# Designing a nanobody against a Sphaerotilus periplasmic protein

Our target was a periplasmic biopolymer transport protein from Sphaerotilus, possibly a single domain of it.

Target sequence: MVLTDSDWVRVPEIEYPLASRRLKEEGTVIVRALIDTRGTPKQVALQRSSGHARLDQAALRAAMGARVKPRTENGVPFEFWIAMPLAFELE

Starting nanobody, numbered sequentially along the chain: QVQLVESGGGLVQPGGRLRLSCAASGFTFFFYKMQWYRQSPGTERELVAAIGALTFRTDYGDSVKGRFTISRDNAKTTVYLEMNSLKPEDTATYYCSASLLEDEYWGRGTQVTVSS

In silico complex, binder last:
């Protein structure tokens, strides 16, 4: 499912792990999320690792906090998968 | 369906100031790294500024450091370029770009002309 900005109620917010900042770990995590009929993630899974477990776990936590508008088909809400690419980049 | 629309270009005197905007639609804006490039006739397109997706890390071309500022407003799905102390050498078409992994989108550009 491809989303645009108007589909989001609450965007994922990452927290950069302190150990990852110290170790200069960077990368993009792709998280798959199953969105329930209320627009809430009911499960998340790692689609693509950043190569760093701490970043991967931070991305999974961020994805669980996201909210999207419910989607309907012929007036009936349904569950759907989305992908969330979450980039961890140091300044 | 993806659109990047630049605005804010124009004619300005040396030492002047302009603010460029790039309005994005048709994709999830806040996942994408946003960039400004520029190109003059007969030259290669060059990076002016970039701003990261979630961490807002910024990067600038050497010729514009200290004079230009990139920013983004995820609520408005818009990226900005504040251009100060403009020089004739900044005359170019400025392009907005969005990138994520292998995806890359471009706007059609806005002209900036710095002349007396």
């Amino acid at each position: 499912m491809v989303l645009t900005d108007s589909d989001w109620v609450r965007v994922p917010e990452i927290e950069y792990p302190l150990a990852s900042r110290r170790l200069k770990e960077e990368g993009t995590v792709i998280v798959r999320a199953l969105i329930d009929t209320r627009g809430t993630p009911k499960q998340v899974a790692l689609q693509r690792s950043s190569g760093h477990a701490r970043l991967d776990q931070a991305a999974l936590r961020a994805a669980m906090g996201a909210r999207v508008k419910p989607r309907t088909e012929n007036g009936v809400p349904f569950e759907f998968w989305i992908a969330m690419p979450l980039a961890f980049e140091l300044e | 369906q993806v659109q990047l629309v630049e605005s804010g270009g124009g004619l300005v005197q040396p030492g002047g100031r302009l603010r460029l905007s790039c309005a994005a639609s048709g994709f999830t804006f806040f996942f994408y790294k946003m960039q400004w490039y520029r190109q003059s006739p007969g030259t290669e397109r060059e990076l002016v500024a970039a701003i990261g997706a979630l961490t807002f890390r910024t990067d600038y071309g050497d010729s514009v450091k200290g004079r230009f500022t990139i920013s983004r407003d995820n609520a408005k799905t818009t990226v900005y370029l504040e251009m100060n102390s403009l020089k004739p050498e900044d005359t170019a078409t400025y392009y907005c770009s969005a990138s994520l992994l292998e995806d890359e989108y471009w706007g059609r550009g806005t002209q900036v002309t710095v002349s007396s």

Everything said here about structures and binding comes from computation, and none of it was measured.

## 1. Y32W

The first mutant, Y32W, should bind more tightly than the starting design, according to the prediction. Neither ring at this CDR1 position made a lasting contact with the target. Elsewhere, binder L101 began to pack against target R48, so the benefit may have been indirect. This mutant became the parent, the design on which we built next.

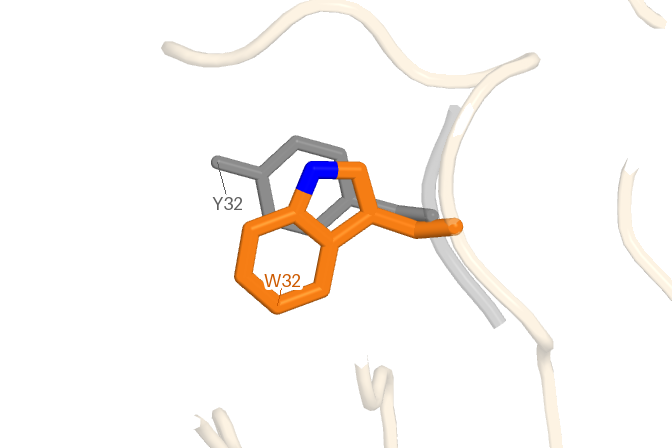
Y32W, with the old side chain gray and the new one orange; target residues, blue in these close-ups, are too distant to appear. Only one of the repeated predictions is pictured each time, with dashes for its possible hydrogen bonds; the text follows the consensus of the predictions, so the two can differ.

## 2. F31W

Predicted affinity fell with F31W. This CDR1 phenylalanine had rested against target W8, M84, P85 and L86, and tryptophan kept those partners while adding P12. Perhaps the larger ring fitted this hydrophobic patch less comfortably. We kept F31.

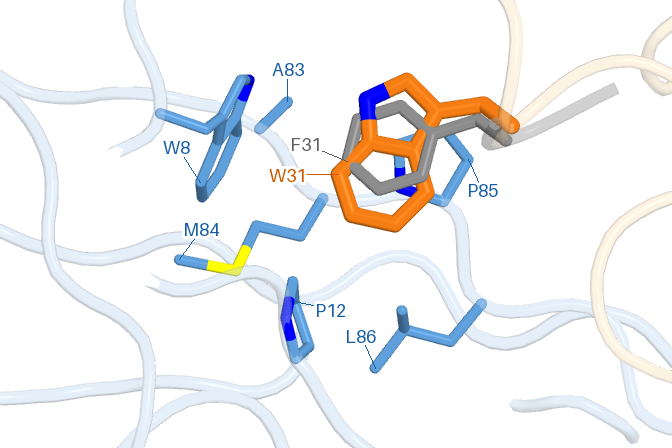
F31W with target W8, P12, M84, P85 and L86.

## 3. G52E

With G52E in place, the binder was predicted to do far worse than the parent. The CDR2 glycine had only grazed target E89, and the mutant could not be placed reliably on the target. Added bulk and a negative charge beside a glutamate were both plausible causes. Glycine stayed.

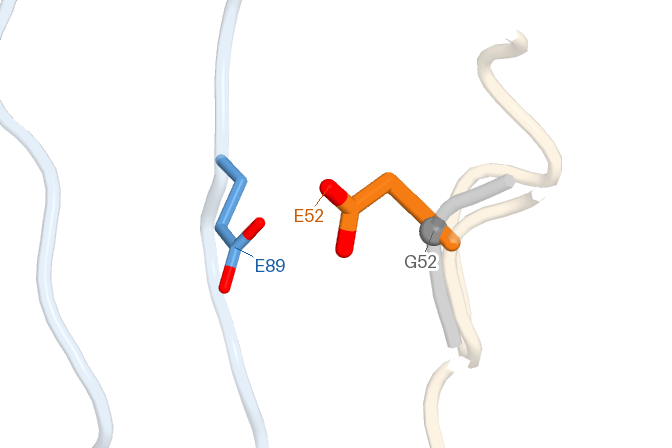
G52E beside target E89.

## 4. L100K

In the modelling, L100K seemed to bind far more weakly than the parent. The CDR3 leucine had packed against target P85, whereas with lysine no dependable complex emerged. A proline ring offers nothing to balance a charge, which probably counted against lysine. We dropped it.

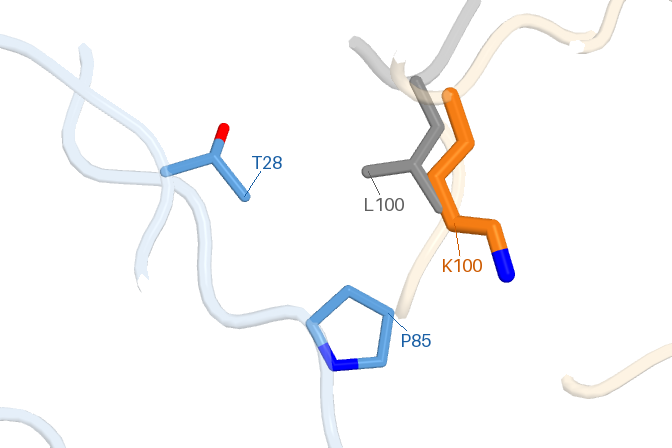
L100K with target T28 and P85.

## 5. L54F

L54F was predicted to be highly beneficial for binding. The CDR2 leucine had touched target I14 and L86, and phenylalanine held both while reaching A87. Nearby, binder R57 gained a salt bridge to target E26. The broader ring likely covered this nonpolar surface more fully, and the mutant became the parent.

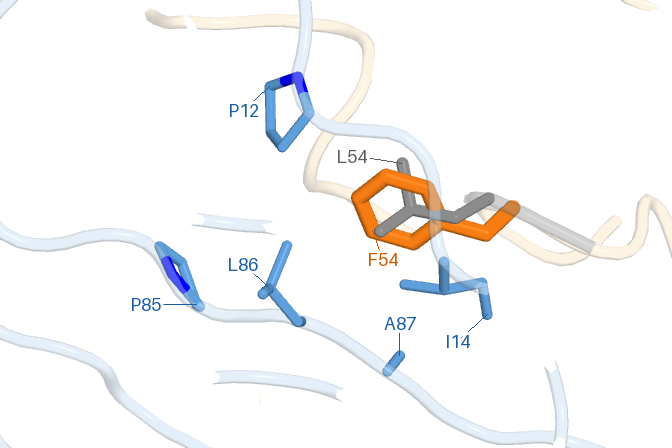
L54F with target I14, L86 and A87.

## 6. G26Y+E102S

G26Y+E102S appeared inconsequential for predicted binding. In CDR1, tyrosine merely brushed target T4, as glycine had. In CDR3, serine gave up the glutamate's salt bridge to target R48 and found no steady replacement. Either both substitutions mattered little or they cancelled out, and we took neither forward.

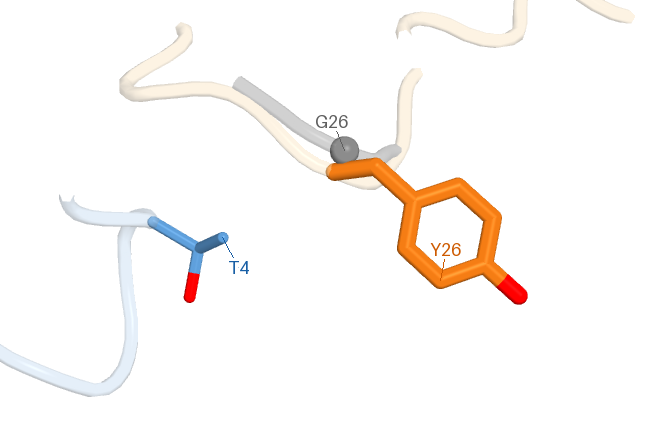
G26Y near target T4.

## 7. F27H

The F27H mutant was expected to bind less tightly than the parent. Both rings at this CDR1 position sat just within reach of target L3, T4 and D5, so the contacts did not explain the loss. A more polar side chain may have supported the loop less well. We kept the parent.

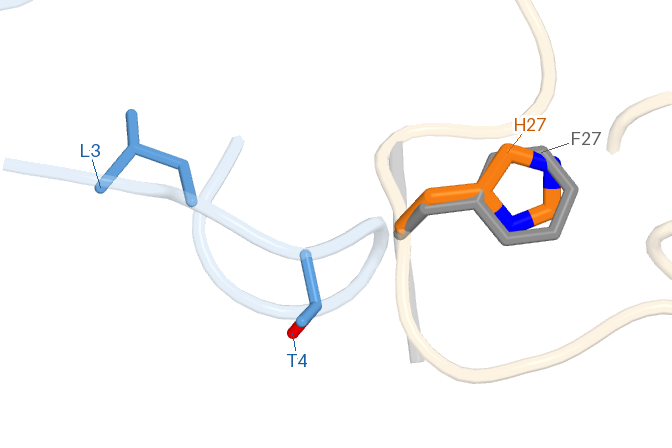
F27H near target L3 and T4.

## 8. F30Y

Computed affinity held about level with F30Y. Phenylalanine at this CDR1 position had lain against target W8, V11 and P12, while tyrosine kept W8 and V11. The P12 contact thus looked dispensable, but with nothing gained the parent stood.

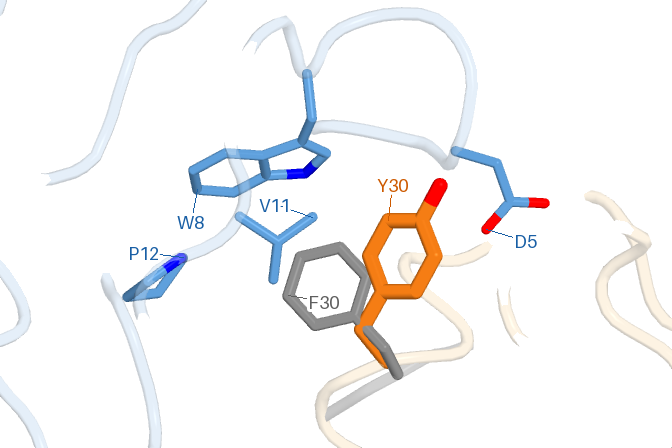
F30Y with target W8, V11 and P12.

## 9. G52F

Carrying G52F, the binder fell far behind the parent in the prediction. Phenylalanine pressed against target E89, which glycine had only skimmed, and binder R57 lost its salt bridge to target E26. Since an uncharged residue had now fared as poorly as glutamate, lack of room seemed the likelier common cause. Again we kept glycine.

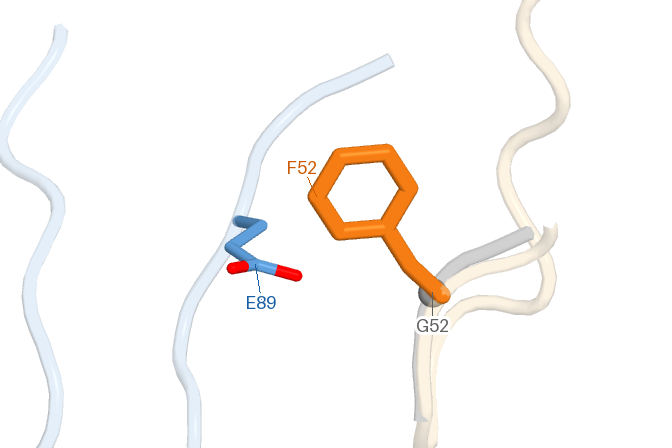
G52F beside target E89.

## 10. T55E

The model suggested that T55E bound far less strongly than the parent. The CDR2 threonine had packed on target Y16 and hydrogen-bonded to the backbone of target E89. Glutamate kept the packing but traded that bond for a salt bridge to target R21.

Meanwhile, binder R57 lost target E26 and ended up near the like-charged R21. So the new ion pair apparently cost more than it returned, and T55 stayed.

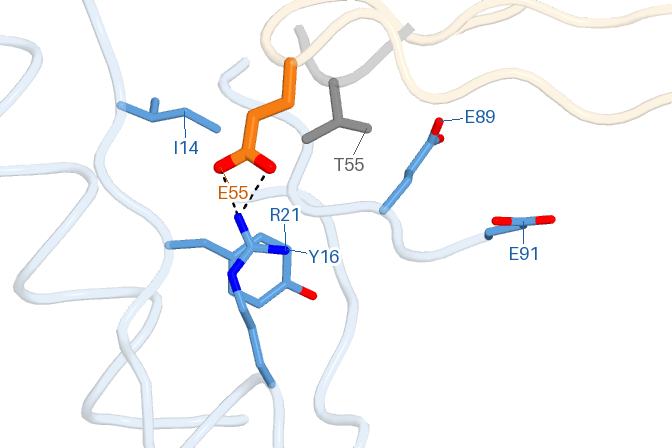
T55E with target Y16, R21 and E89.

## 11. F29W

F29W was predicted to be detrimental to binding. This CDR1 residue hydrogen-bonded to target D5 through its backbone, and tryptophan preserved that bond while also packing against D5. The contacts gave no clear reason for the decline, though a large ring may be a poor neighbor for an aspartate. We retained F29.

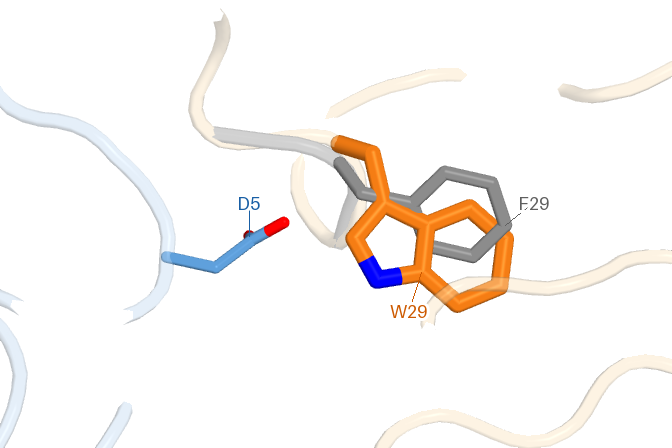
F29W beside target D5.

## 12. F30A

F30A appeared to improve computed binding. Where phenylalanine had touched target W8, V11 and P12, alanine touched only V11. Why should less contact help? The contacts alone could not say, but removing the ring may have let CDR1 settle more easily against the target. This mutant became the parent.

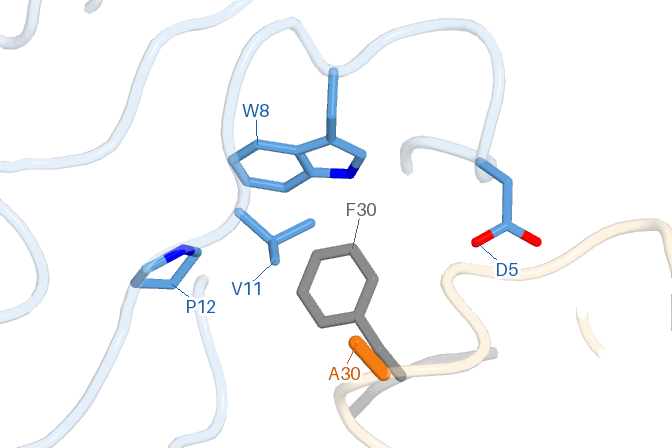
F30A with target W8, V11 and P12.

## 13. F31V+L100R

We would expect F31V+L100R to bind far less tightly than the parent. Binder F31 had covered target W8, P12, M84 and P85, with binder L100 also against P85, but the mutant's position was uncertain. Valine may have left the patch underfilled, and arginine echoed the earlier lysine. We could not divide the blame, and discarded both.

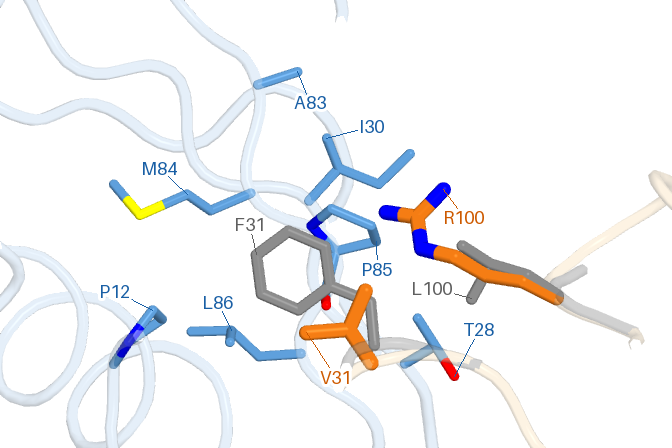
F31V+L100R laid onto the earlier design's pose, with target P12, M84, P85 and L86.

## 14. G52A

Predicted affinity was essentially retained with G52A. Alanine turned glycine's faint touch on target E89 into packing, suggesting room for a methyl group. The salt bridge from binder R57 to target E26 disappeared here too, so its loss alone was unlikely to explain G52F. The parent was unchanged.

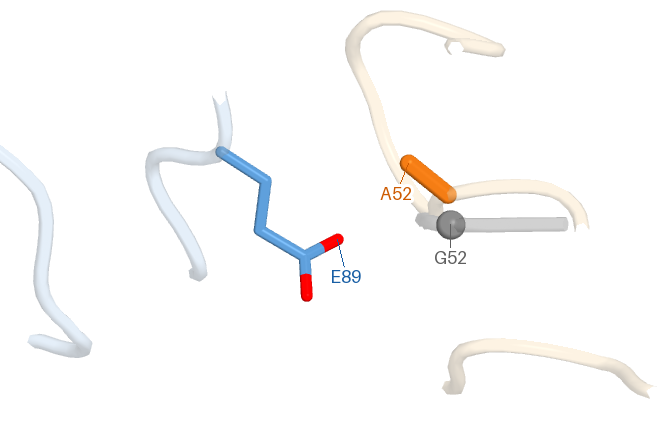
G52A beside target E89.

## 15. T28P+F31Y

With T28P+F31Y, the modelled binder badly underperformed the parent. In CDR1, T28 had hydrogen-bonded to the backbone of target L3 and had both bonded to and packed on target W8, while F31 filled its hydrophobic patch. The mutant yielded no trustworthy binding arrangement.

Proline cannot donate hydrogen bonds, and tyrosine brings a hydroxyl to a nonpolar site, so either could have been responsible. Neither was kept.

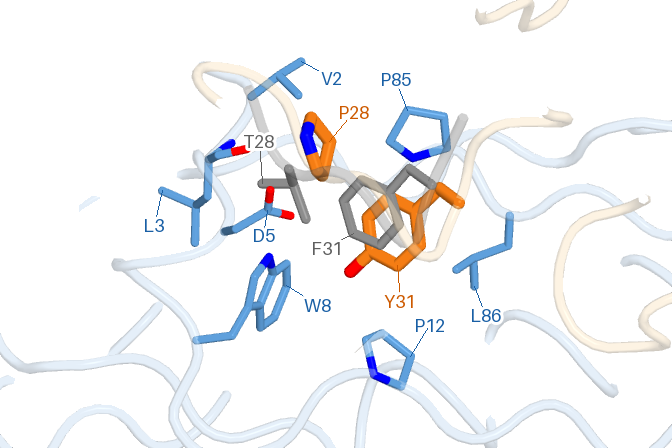
T28P+F31Y with target L3, W8, P12 and P85.

## 16. F27N

F27N seemed, by prediction, to bind less strongly than the parent. Asparagine hovered near target V2, L3 and D5, much as phenylalanine had near L3, T4 and D5. Together with histidine, this suggested that polar side chains suited the position poorly. We set it aside.

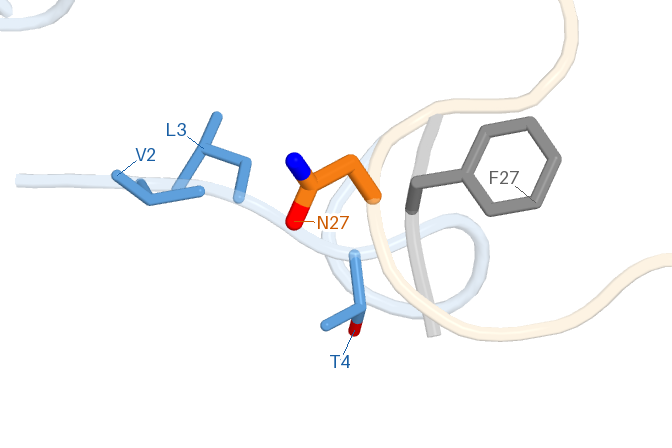
F27N near target V2, L3 and T4.

## 17. G26V

G26V was predicted to be neutral for binding. Valine lost glycine's glancing contact with target T4, while binder F27 came to rest on target V2. The salt bridge between binder E102 and target R48 also vanished, again without evident cost. We stayed with the parent.

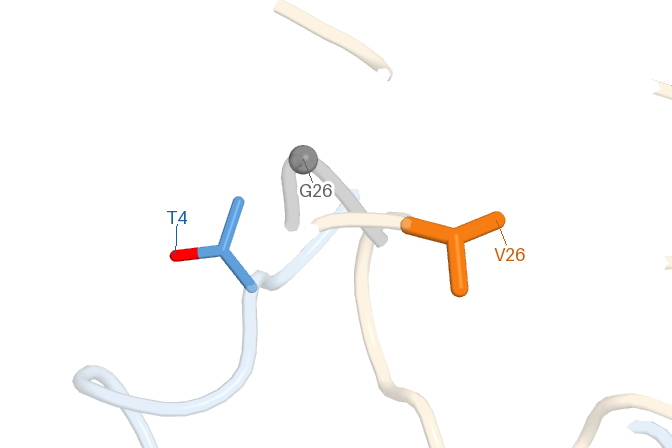
G26V near target T4.

## 18. F27L+L100V

F27L+L100V appeared beneficial to predicted binding. In CDR1, phenylalanine's loose contacts gave way to a hydrogen bond between the backbones of binder L27 and target D5. In CDR3, valine packed on target P85 just as leucine had. The new bond was a plausible source of the gain, but neither substitution was tried alone. We kept both.

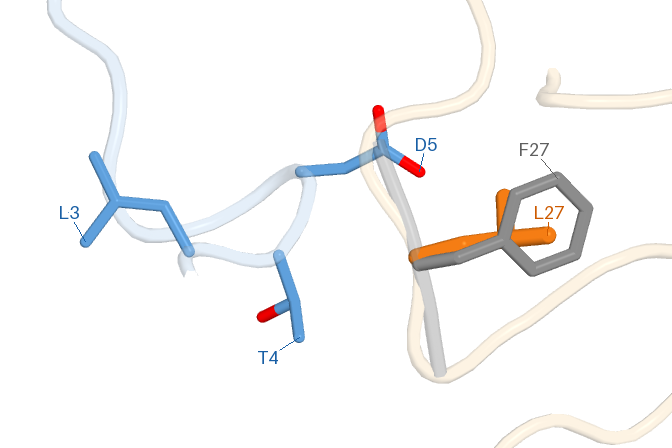
F27L with target L3, T4 and D5.

## What the target asked for

That last mutant was the best design overall, carrying F27L+F30A+Y32W+L54F+L100V. Its complex was modelled with confidence, and its predicted binding was far better than that of the starting design.

Final sequence: QVQLVESGGGLVQPGGRLRLSCAASGLTFAFWKMQWYRQSPGTERELVAAIGAFTFRTDYGDSVKGRFTISRDNAKTTVYLEMNSLKPEDTATYYCSASVLEDEYWGRGTQVTVSS

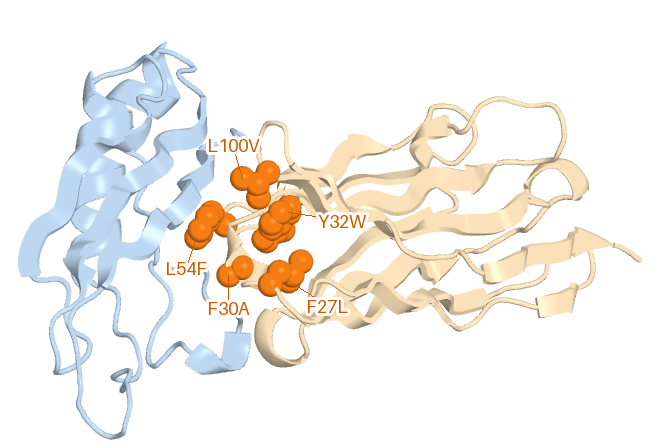
The final complex, with the target pale blue, the binder pale orange and the side chains that differ from the start shown as orange spheres.

The predictions favored nonpolar side chains of the right size along the target's strand from M84 to A87. That meant phenylalanine at binder position 31, which also touched target W8 and P12, and phenylalanine at 54, over target I14, L86 and A87. Position 100 took leucine or valine against target P85, with binder L101 packing on target T28, I30 and R48.

Near the target's N-terminus, the favored design made hydrogen bonds through the backbones of binder L27 and F29 and through binder T28. It had a nonpolar residue at 27, a small one at 30 and tryptophan at 32, away from the target. In CDR2, the predictions preferred glycine or alanine at 52 and threonine at 55, bonded to the backbone of target E89. The salt bridges from binder R57 and E102 looked more expendable, and position 26 was tolerant.

Finally, the predictions argued against large side chains at binder position 52, positive charge at 100, glutamate at 55, polar residues at 27 and tryptophan at 29 or 31. Extra contact did not guarantee a better prediction, and at position 30 the design did better with less.